# Swapping side chains on a minibinder for an IS30-like HTH protein

The surface covered by this binder was a mostly helical patch of the transposase IS30-like HTH domain-containing protein, where acidic side chains and glutamines lay alongside alanine and leucine. Every structure and binding effect described here was computed, and none was measured.

Target sequence: MSGYRYLTLADRQTLEALYLEGDRVQDIADQIGVHVATVYKELKRGETGGLDRNMRREYSATLAQRRLAENFKRRGRKTDEADRSDLAEAVKV

Starting 93-residue minibinder: DLARVAREVEEVFRSGASGDEAIRLIRDYLVDRGILSEEQARFLDLPGMARTRRGMARRIRERLDDPERVVAKQLRVAAHVAEKQFEEALAAQ

This is the structural model for those sequences.
């Protein structure tokens, strides 16, 4: 029960800041309160295609948020329940 | 004294406390015993702070070992998030 948590836009922005600070993905997951797999999936969702100042694949919270919204519309309601819940929660904040 | 703090953290989690309850108990203990100041303890309230024993213990150790560095980092993170929230508000107009 305690692990059921969706990333908000604020969470994505916090992740972005910590990632730019050079934090390890496991440490970011621990701080945000999600599994490390969730952070890896999120980093991939928001990849810009370039490198950041730490020589890691650059992540953008704004891009990740837009892609999540675009995937929801393009899927035509094939989004699973978890993905729909994430989008709805993110819009409310 | 780090060993004593680590033991108290383990006991809180062993007692079944989790999430926000565990954070509050540990914070209260550290402030009450004078191990952390109230200012240092506020940084244990980071959004999405991990409920795992490892994540909590690491955050506490960081604040004990180099509190000025931890505070400075958290201010940079907060500033980054605030900047990005402002940018999102402008994009929504």
């Amino acid at each position: 029960m305690s692990g059921y948590r969706y990333l908000t836009l604020a969470d994505r922005q916090t992740l972005e800041a910590l990632y730019l600070e050079g934090d390890r993905v496991q440490d970011i997951a621990d701080q945000i309160g999600v599994h490390v797999a969730t952070v890896y999936k999120e980093l991939k969702r928001g990849e810009t295609g370039g490198l950041d100042r730490n020589m890691r694949r650059e992540y953008s919270a704004t891009l990740a948020q837009r892609r999540l919204a675009e995937n929801f519309k393009r899927r035509g309601r094939k989004t699973d329940e978890a993905d729909r819940s994430d989008l709805a929660e993110a819009v409310k904040v | 004294d780090l060993a004593r703090v680590a033991r108290e953290v383990e006991e809180v989690f062993r007692s079944g406390a989790s999430g926000d309850e565990a954070i509050r108990l540990i914070r209260d203990y550290l402030v009450d015993r004078g191990i952390l100041s109230e200012e240092q303890a506020r940084f244990l309230d980071l959004p999405g702070m991990a409920r795992t024993r490892r994540g909590m213990a690491r955050r506490i150790r960081e604040r004990l070992d180099d509190p000025e560095r931890v505070v400075a980092k958290q201010l940079r993170v907060a500033a980054h998030v605030a900047e990005k929230q402002f940018e999102e508000a402008l994009a929504a107009q």

Binder helix 4 lay against the target from Asp27 to Gly33, while helix 5 followed the target from Leu9 to Asp23 and also reached its Thr62. Each candidate was made from, and compared with, the best design so far, called the working design.

## 1. H80N

With H80N, computed binding went down. In binder helix 5, His80 had hydrogen-bonded to target Glu16 and rested against Glu16 and Ala17. The candidate could not be placed reliably, but the shorter asparagine may have lacked the ring's reach and packing surface. The swap was dropped.

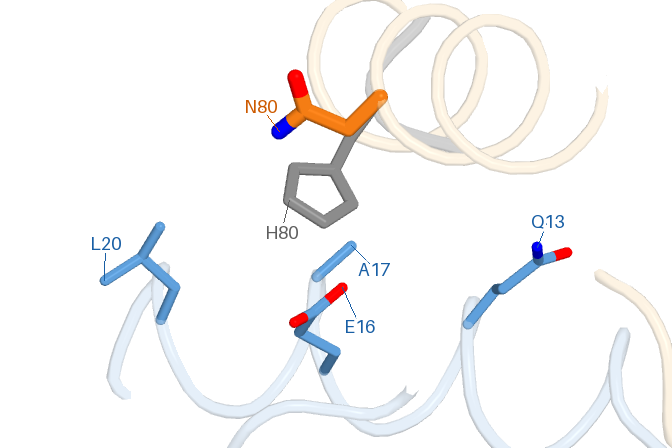
H80N with target Gln13, Glu16, Ala17 and Leu20, showing the old side chain in gray, the new in orange and target residues in blue. Only one of the repeated predictions is pictured each time, with dashes for its possible hydrogen bonds; the description keeps to bonds found in a majority of the models.

## 2. V77N+H80N

V77N+H80N underperformed the starting design in silico. Besides losing His80, helix 5 lost Val77, which had sat against target Ala17. An amide is probably a poor partner for alanine's methyl group, though no trustworthy structure emerged, and H80N alone had already been unfavorable.

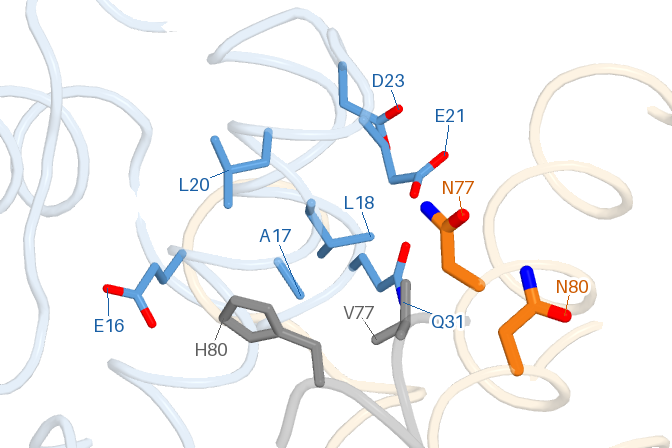
V77N+H80N, laid onto the earlier pose, near target Glu16, Ala17, Leu18 and Glu21.

## 3. R58N+H80I

R58N+H80I was predicted to destabilize the complex. It removed the salt bridge from Arg58, in binder helix 4, to target Asp27, and isoleucine could not replace the hydrogen bond from His80 to target Glu16. Either loss could have mattered, and the new binding geometry was uncertain.

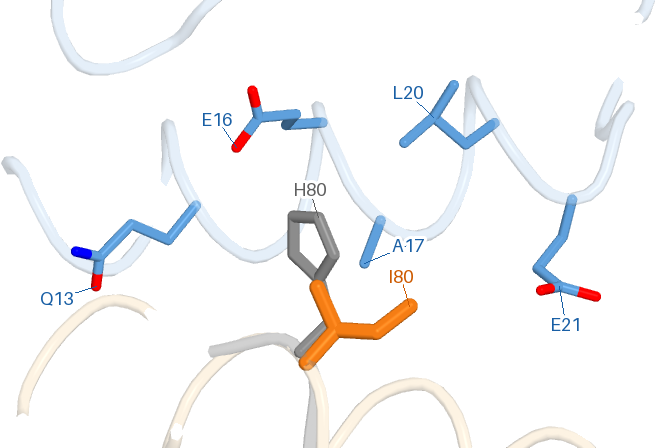
H80I beside target Gln13, Glu16, Ala17, Leu20 and Glu21.

## 4. L46F

L46F left predicted affinity about the same. Neither leucine nor the larger phenylalanine kept a lasting hold on the target from this binder loop, which fit the neutral result. The starting sequence remained the working design.

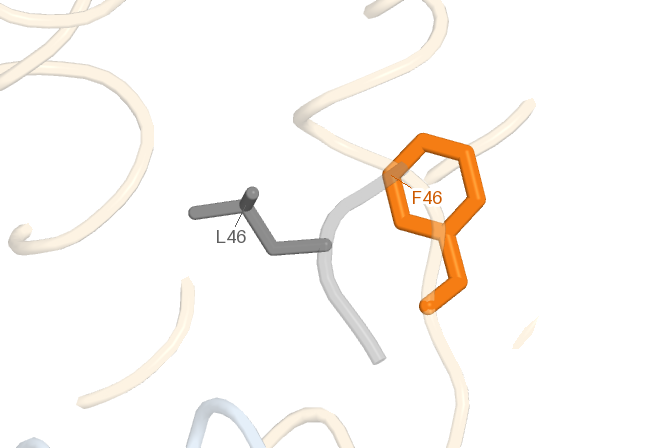
L46F, with the old binder laid onto the new pose and no target residue close enough to draw.

## 5. M49T+H80V

M49T+H80V was computed to be unfavorable. Met49, in binder helix 4, had only grazed target Gln31 and Ile32, whereas His80 had bonded to target Glu16, as valine's side chain cannot. That made position 80 the likelier cause, although the swaps were not separated and the modelled complex was unreliable.

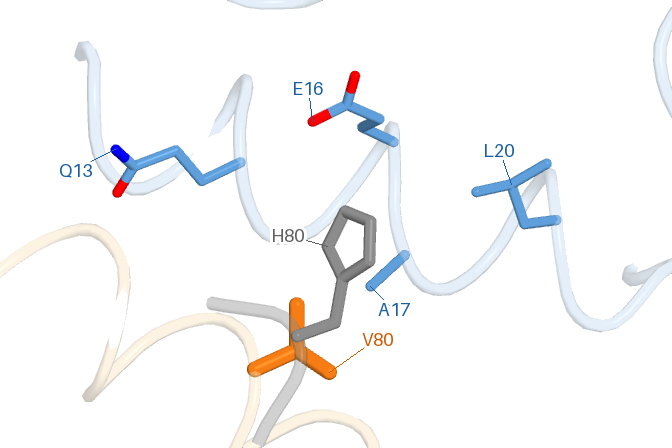
H80V near target Gln13, Glu16, Ala17 and Leu20.

## 6. R76H+E88R

After R76H+E88R, predicted affinity decreased. In binder helix 5, Arg76 had formed a salt bridge with target Glu21, while Glu88 had touched target Leu9 and hydrogen-bonded to target Thr62. Histidine is short and mostly neutral, and arginine reversed the charge at 88, so both sites may have suffered. No dependable structure was available to check this.

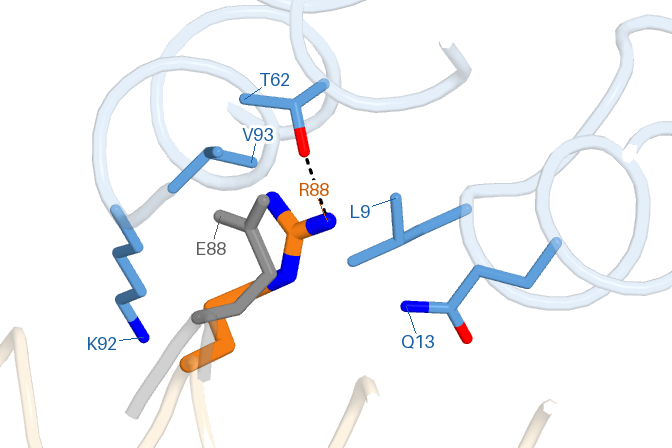
E88R with nearby target residues, including Leu9, Gln13 and Thr62.

## 7. T52Q+K84R

With T52Q+K84R, computed binding went up sharply. In binder helix 4, Thr52 had only brushed target Asp30, but the longer Gln52 lay against target Gln31 and hydrogen-bonded to it. In helix 5, Arg84 kept lysine's packing against target Gln13 and added a salt bridge to target Glu16.

The binder also shifted on the target, so the gain could have come from either swap or from the new fit. This candidate became the working design.

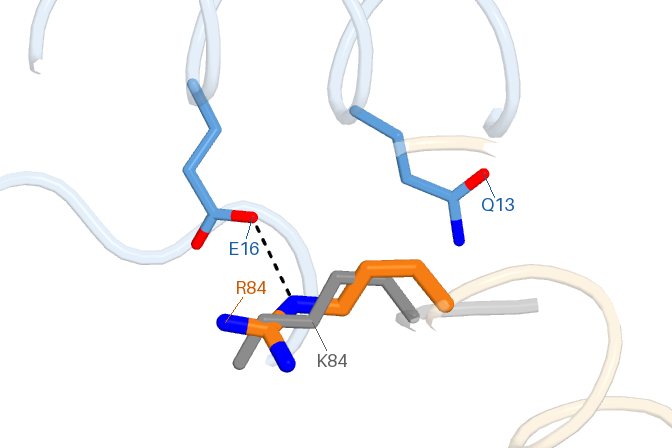
K84R beside target Gln13 and Glu16.

## 8. K73A+V81M

K73A+V81M greatly underperformed the new working design in silico. In binder helix 5, Lys73 had leaned on target Glu21 and paired with the charge of target Asp23, while Val81 had fitted against target Gln13 and Thr14. Alanine gave up the charge and methionine may have crowded the site, but the binder's placement was too doubtful to tell.

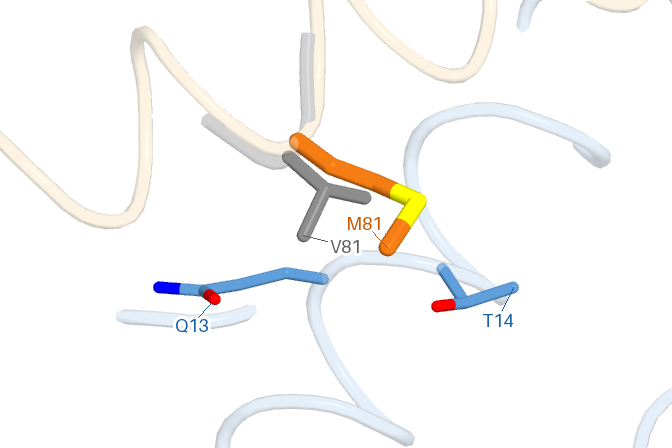
V81M, laid onto the earlier pose, with target Gln13 and Thr14.

## 9. K73R+H80Q

K73R+H80Q was predicted to destabilize the complex severely. Arginine kept the positive charge that had faced target Asp23, and glutamine could in principle hydrogen-bond to target Glu16, yet no convincing arrangement emerged. Side-chain shape, perhaps that of the histidine ring, seemed to matter as well.

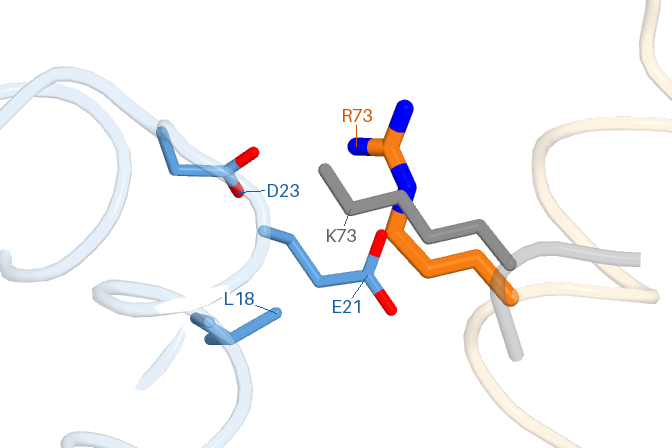
K73R near target Leu18, Glu21 and Asp23.

## 10. R59K+E88D

For R59K+E88D, predicted affinity decreased steeply. Arg59, in binder helix 4, had been salt-bridged to target Asp27, and binder Glu88 had rested on target Leu9. Both swaps preserved charge but shortened the side chain, so lost reach was a plausible cause, though the new contacts were unresolved.

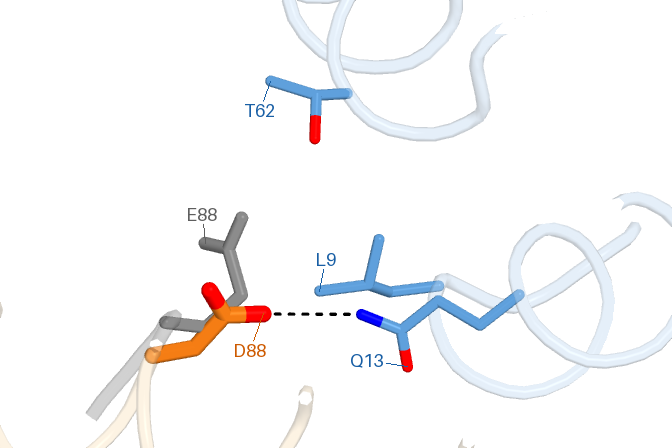
E88D with target Leu9, Gln13 and Thr62.

## 11. V77K+V81A

V77K+V81A was computed to be highly unfavorable. Binder Val77 had covered target Ala17, and Val81 had covered target Gln13 and Thr14. The candidate found no clear seat on the target, possibly because lysine brought a long, charged chain into a snug spot while alanine left a gap.

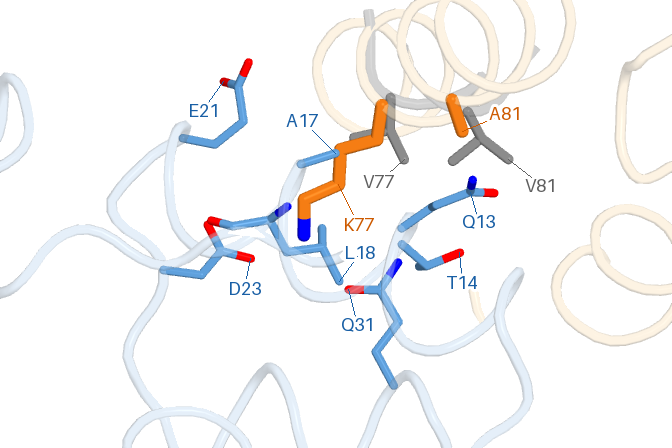
V77K+V81A, laid onto the earlier pose, near target Gln13, Thr14, Ala17 and Leu18.

## 12. Q52S+R84K

With Q52S+R84K, computed binding went down sharply. Serine was probably too short to reach target Gln31 as binder Gln52 had, and position 84 returned to lysine, which had made no bridge to target Glu16 at the start. The structure was uncertain, but the swaps appeared to undo the gains of candidate 7.

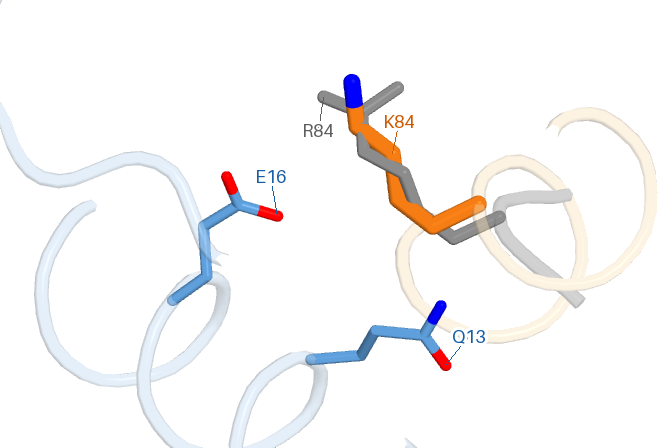
R84K beside target Gln13 and Glu16.

## 13. R84M

R84M underperformed in silico. Methionine still lay against target Gln13, but the salt bridge to target Glu16 disappeared, as did the packing of binder His80 against that glutamate. This single swap suggested that position 84 benefited from a polar interaction in addition to packing.

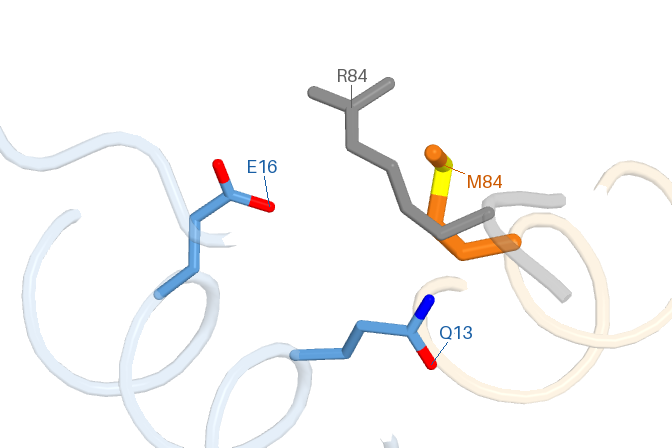
R84M with target Gln13 and Glu16.

## 14. R58E+V81R

R58E+V81R was predicted to destabilize the complex greatly. Binder Arg58, by then salt-bridged to target Asp30, became an acid likely to repel it. Binder Val81, tucked against target Gln13 and Thr14, became bulky and charged. Either could explain the result, and no reliable geometry was obtained.

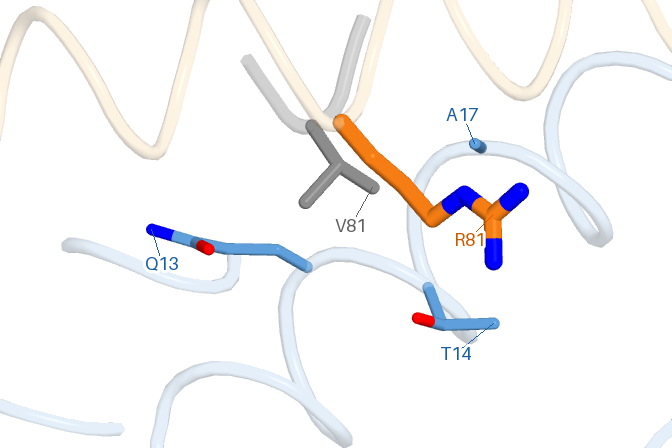
V81R near target Gln13, Thr14 and Ala17.

## 15. V9I

After V9I, predicted affinity increased greatly. Position 9, in binder helix 1, made no persistent contact with the target before or after, so contacts did not explain the gain. Isoleucine's extra carbon may have improved the binder's internal packing. The swap joined the working design.

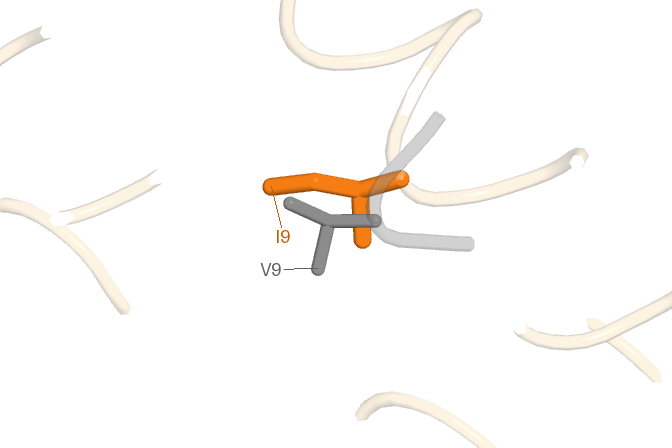
V9I, with no target residue close enough to draw.

## 16. Q52I+K73N

Q52I+K73N was computed to be strongly unfavorable. Binder Gln52 had nestled against target Gln31, whereas Ile52 only skimmed it and Thr14. Binder Lys73 had lain across target Leu18 and Glu21 and bridged to Asp23, but the short, neutral Asn73 hardly reached Glu21.

The binder shifted, bringing its Arg58 against target Asp30 and its Arg59 into bonds with target Asp23 and Gln31. These gains apparently fell short of the losses.

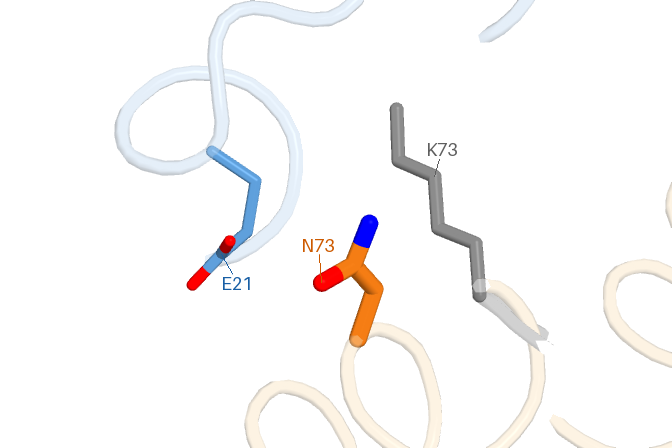
K73N beside target Glu21, with the old binder laid onto the new pose.

## 17. K73G+R84Y

K73G+R84Y underperformed in silico by a wide margin. The swaps removed the binder's positive charges opposite target Asp23 and Glu16, and flexible glycine may also have loosened helix 5. With the binding mode unresolved, the causes could not be separated.

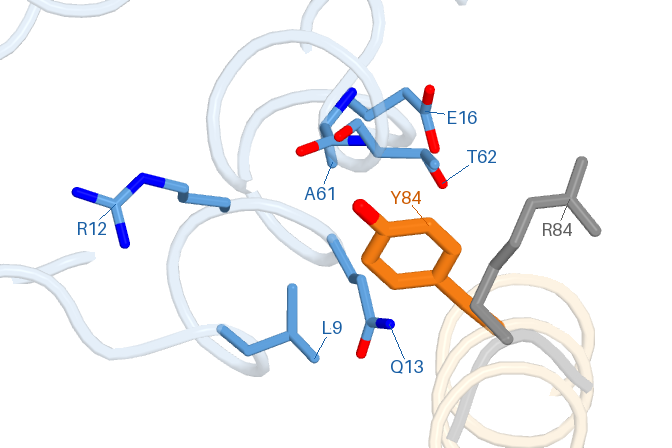
R84Y, laid onto the earlier pose, near target Leu9, Arg12, Gln13 and Glu16.

## 18. L46N+R84T

L46N+R84T was predicted to stabilize the complex greatly. Binder Thr84 gave up the salt bridge to target Glu16, but stayed against target Gln13 and gained hydrogen bonding to it, partly through backbone. Elsewhere, binder Gln52 met target Ala10 and hydrogen-bonded to Asp11, while binder Arg58 bonded to the backbone of target Asp30.

A short hydroxyl side chain may suit the glutamine opposite it. However, Asn46 could have contributed by altering the binder's loop, despite lacking a stable target contact. Both swaps were carried forward.

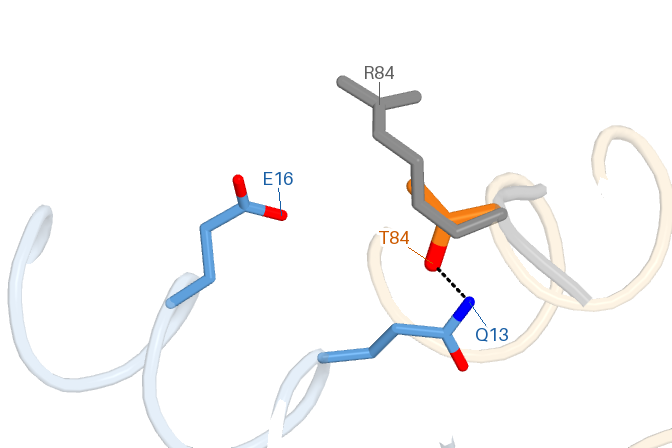
R84T beside target Gln13 and Glu16.

## 19. R51M+R76Y

With R51M+R76Y, computed binding went down steeply. In binder helix 4, Met51 kept contact with target Arg5 while removing a close like charge. Binder Tyr76 lay against target Ala17 and Glu21 but lost arginine's salt bridge to the latter.

Elsewhere, binder Arg59 lost its bridge to target Asp30, and binder Lys73 its packing against target Glu21. Binder His80 gained contact with target Gln13, and binder Glu62 no longer sat near the like charge of target Asp30, but the lost bridges probably weighed more. Neither swap was kept.

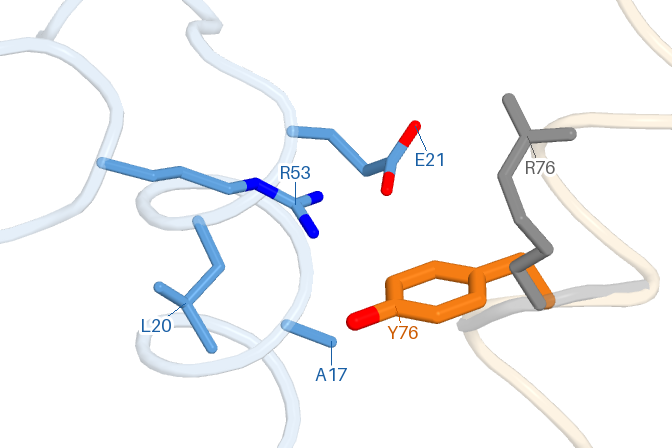
R76Y with target Ala17, Leu20, Glu21 and Arg53.

## The final design and what this target wants

Candidate 18 was the overall best, differing from the start by V9I+L46N+T52Q+K84T. It far outperformed the starting design in silico, and its interface was predicted with confidence.

Final sequence: DLARVAREIEEVFRSGASGDEAIRLIRDYLVDRGILSEEQARFLDNPGMARQRRGMARRIRERLDDPERVVAKQLRVAAHVAETQFEEALAAQ

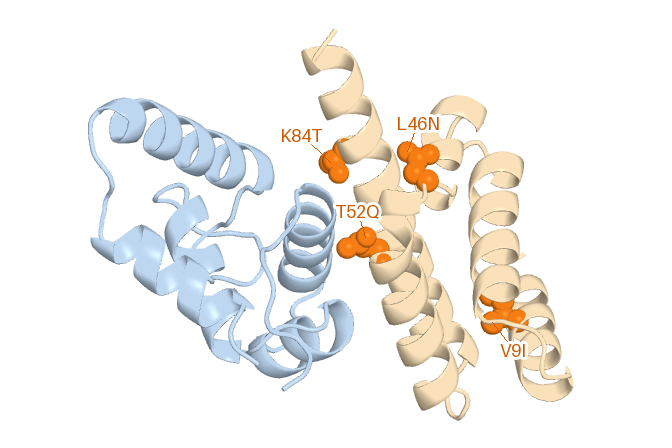
The final complex, with the target in pale blue, the binder in pale orange and side chains that differ from the start as orange spheres.

Along binder helix 5, the predictions favored compact valines at 77 and 81, facing target Ala17 and Leu18, and Gln13 and Thr14, respectively. They favored histidine at 80, which both packed and hydrogen-bonded at target Glu16. Target Gln13 was best served by polar partners, binder Thr84 and Gln85, while a full-length glutamate at 88 reached target Leu9 and Thr62.

Around this center, the predictions favored long, positive side chains opposite the target's acids: binder Lys73 at Asp23, Arg76 at Glu21, and Arg58 and Arg59 at Asp30. They also favored a long hydrogen-bonding glutamine at binder position 52 and, away from the interface, isoleucine at 9.

They disfavored replacing binder His80, exchanging the valines at 77 and 81, removing or reversing those positive charges, and leaving position 84 with packing alone. Most of these preferences came from paired swaps, so they were firmer as an overall pattern than as rules for single positions.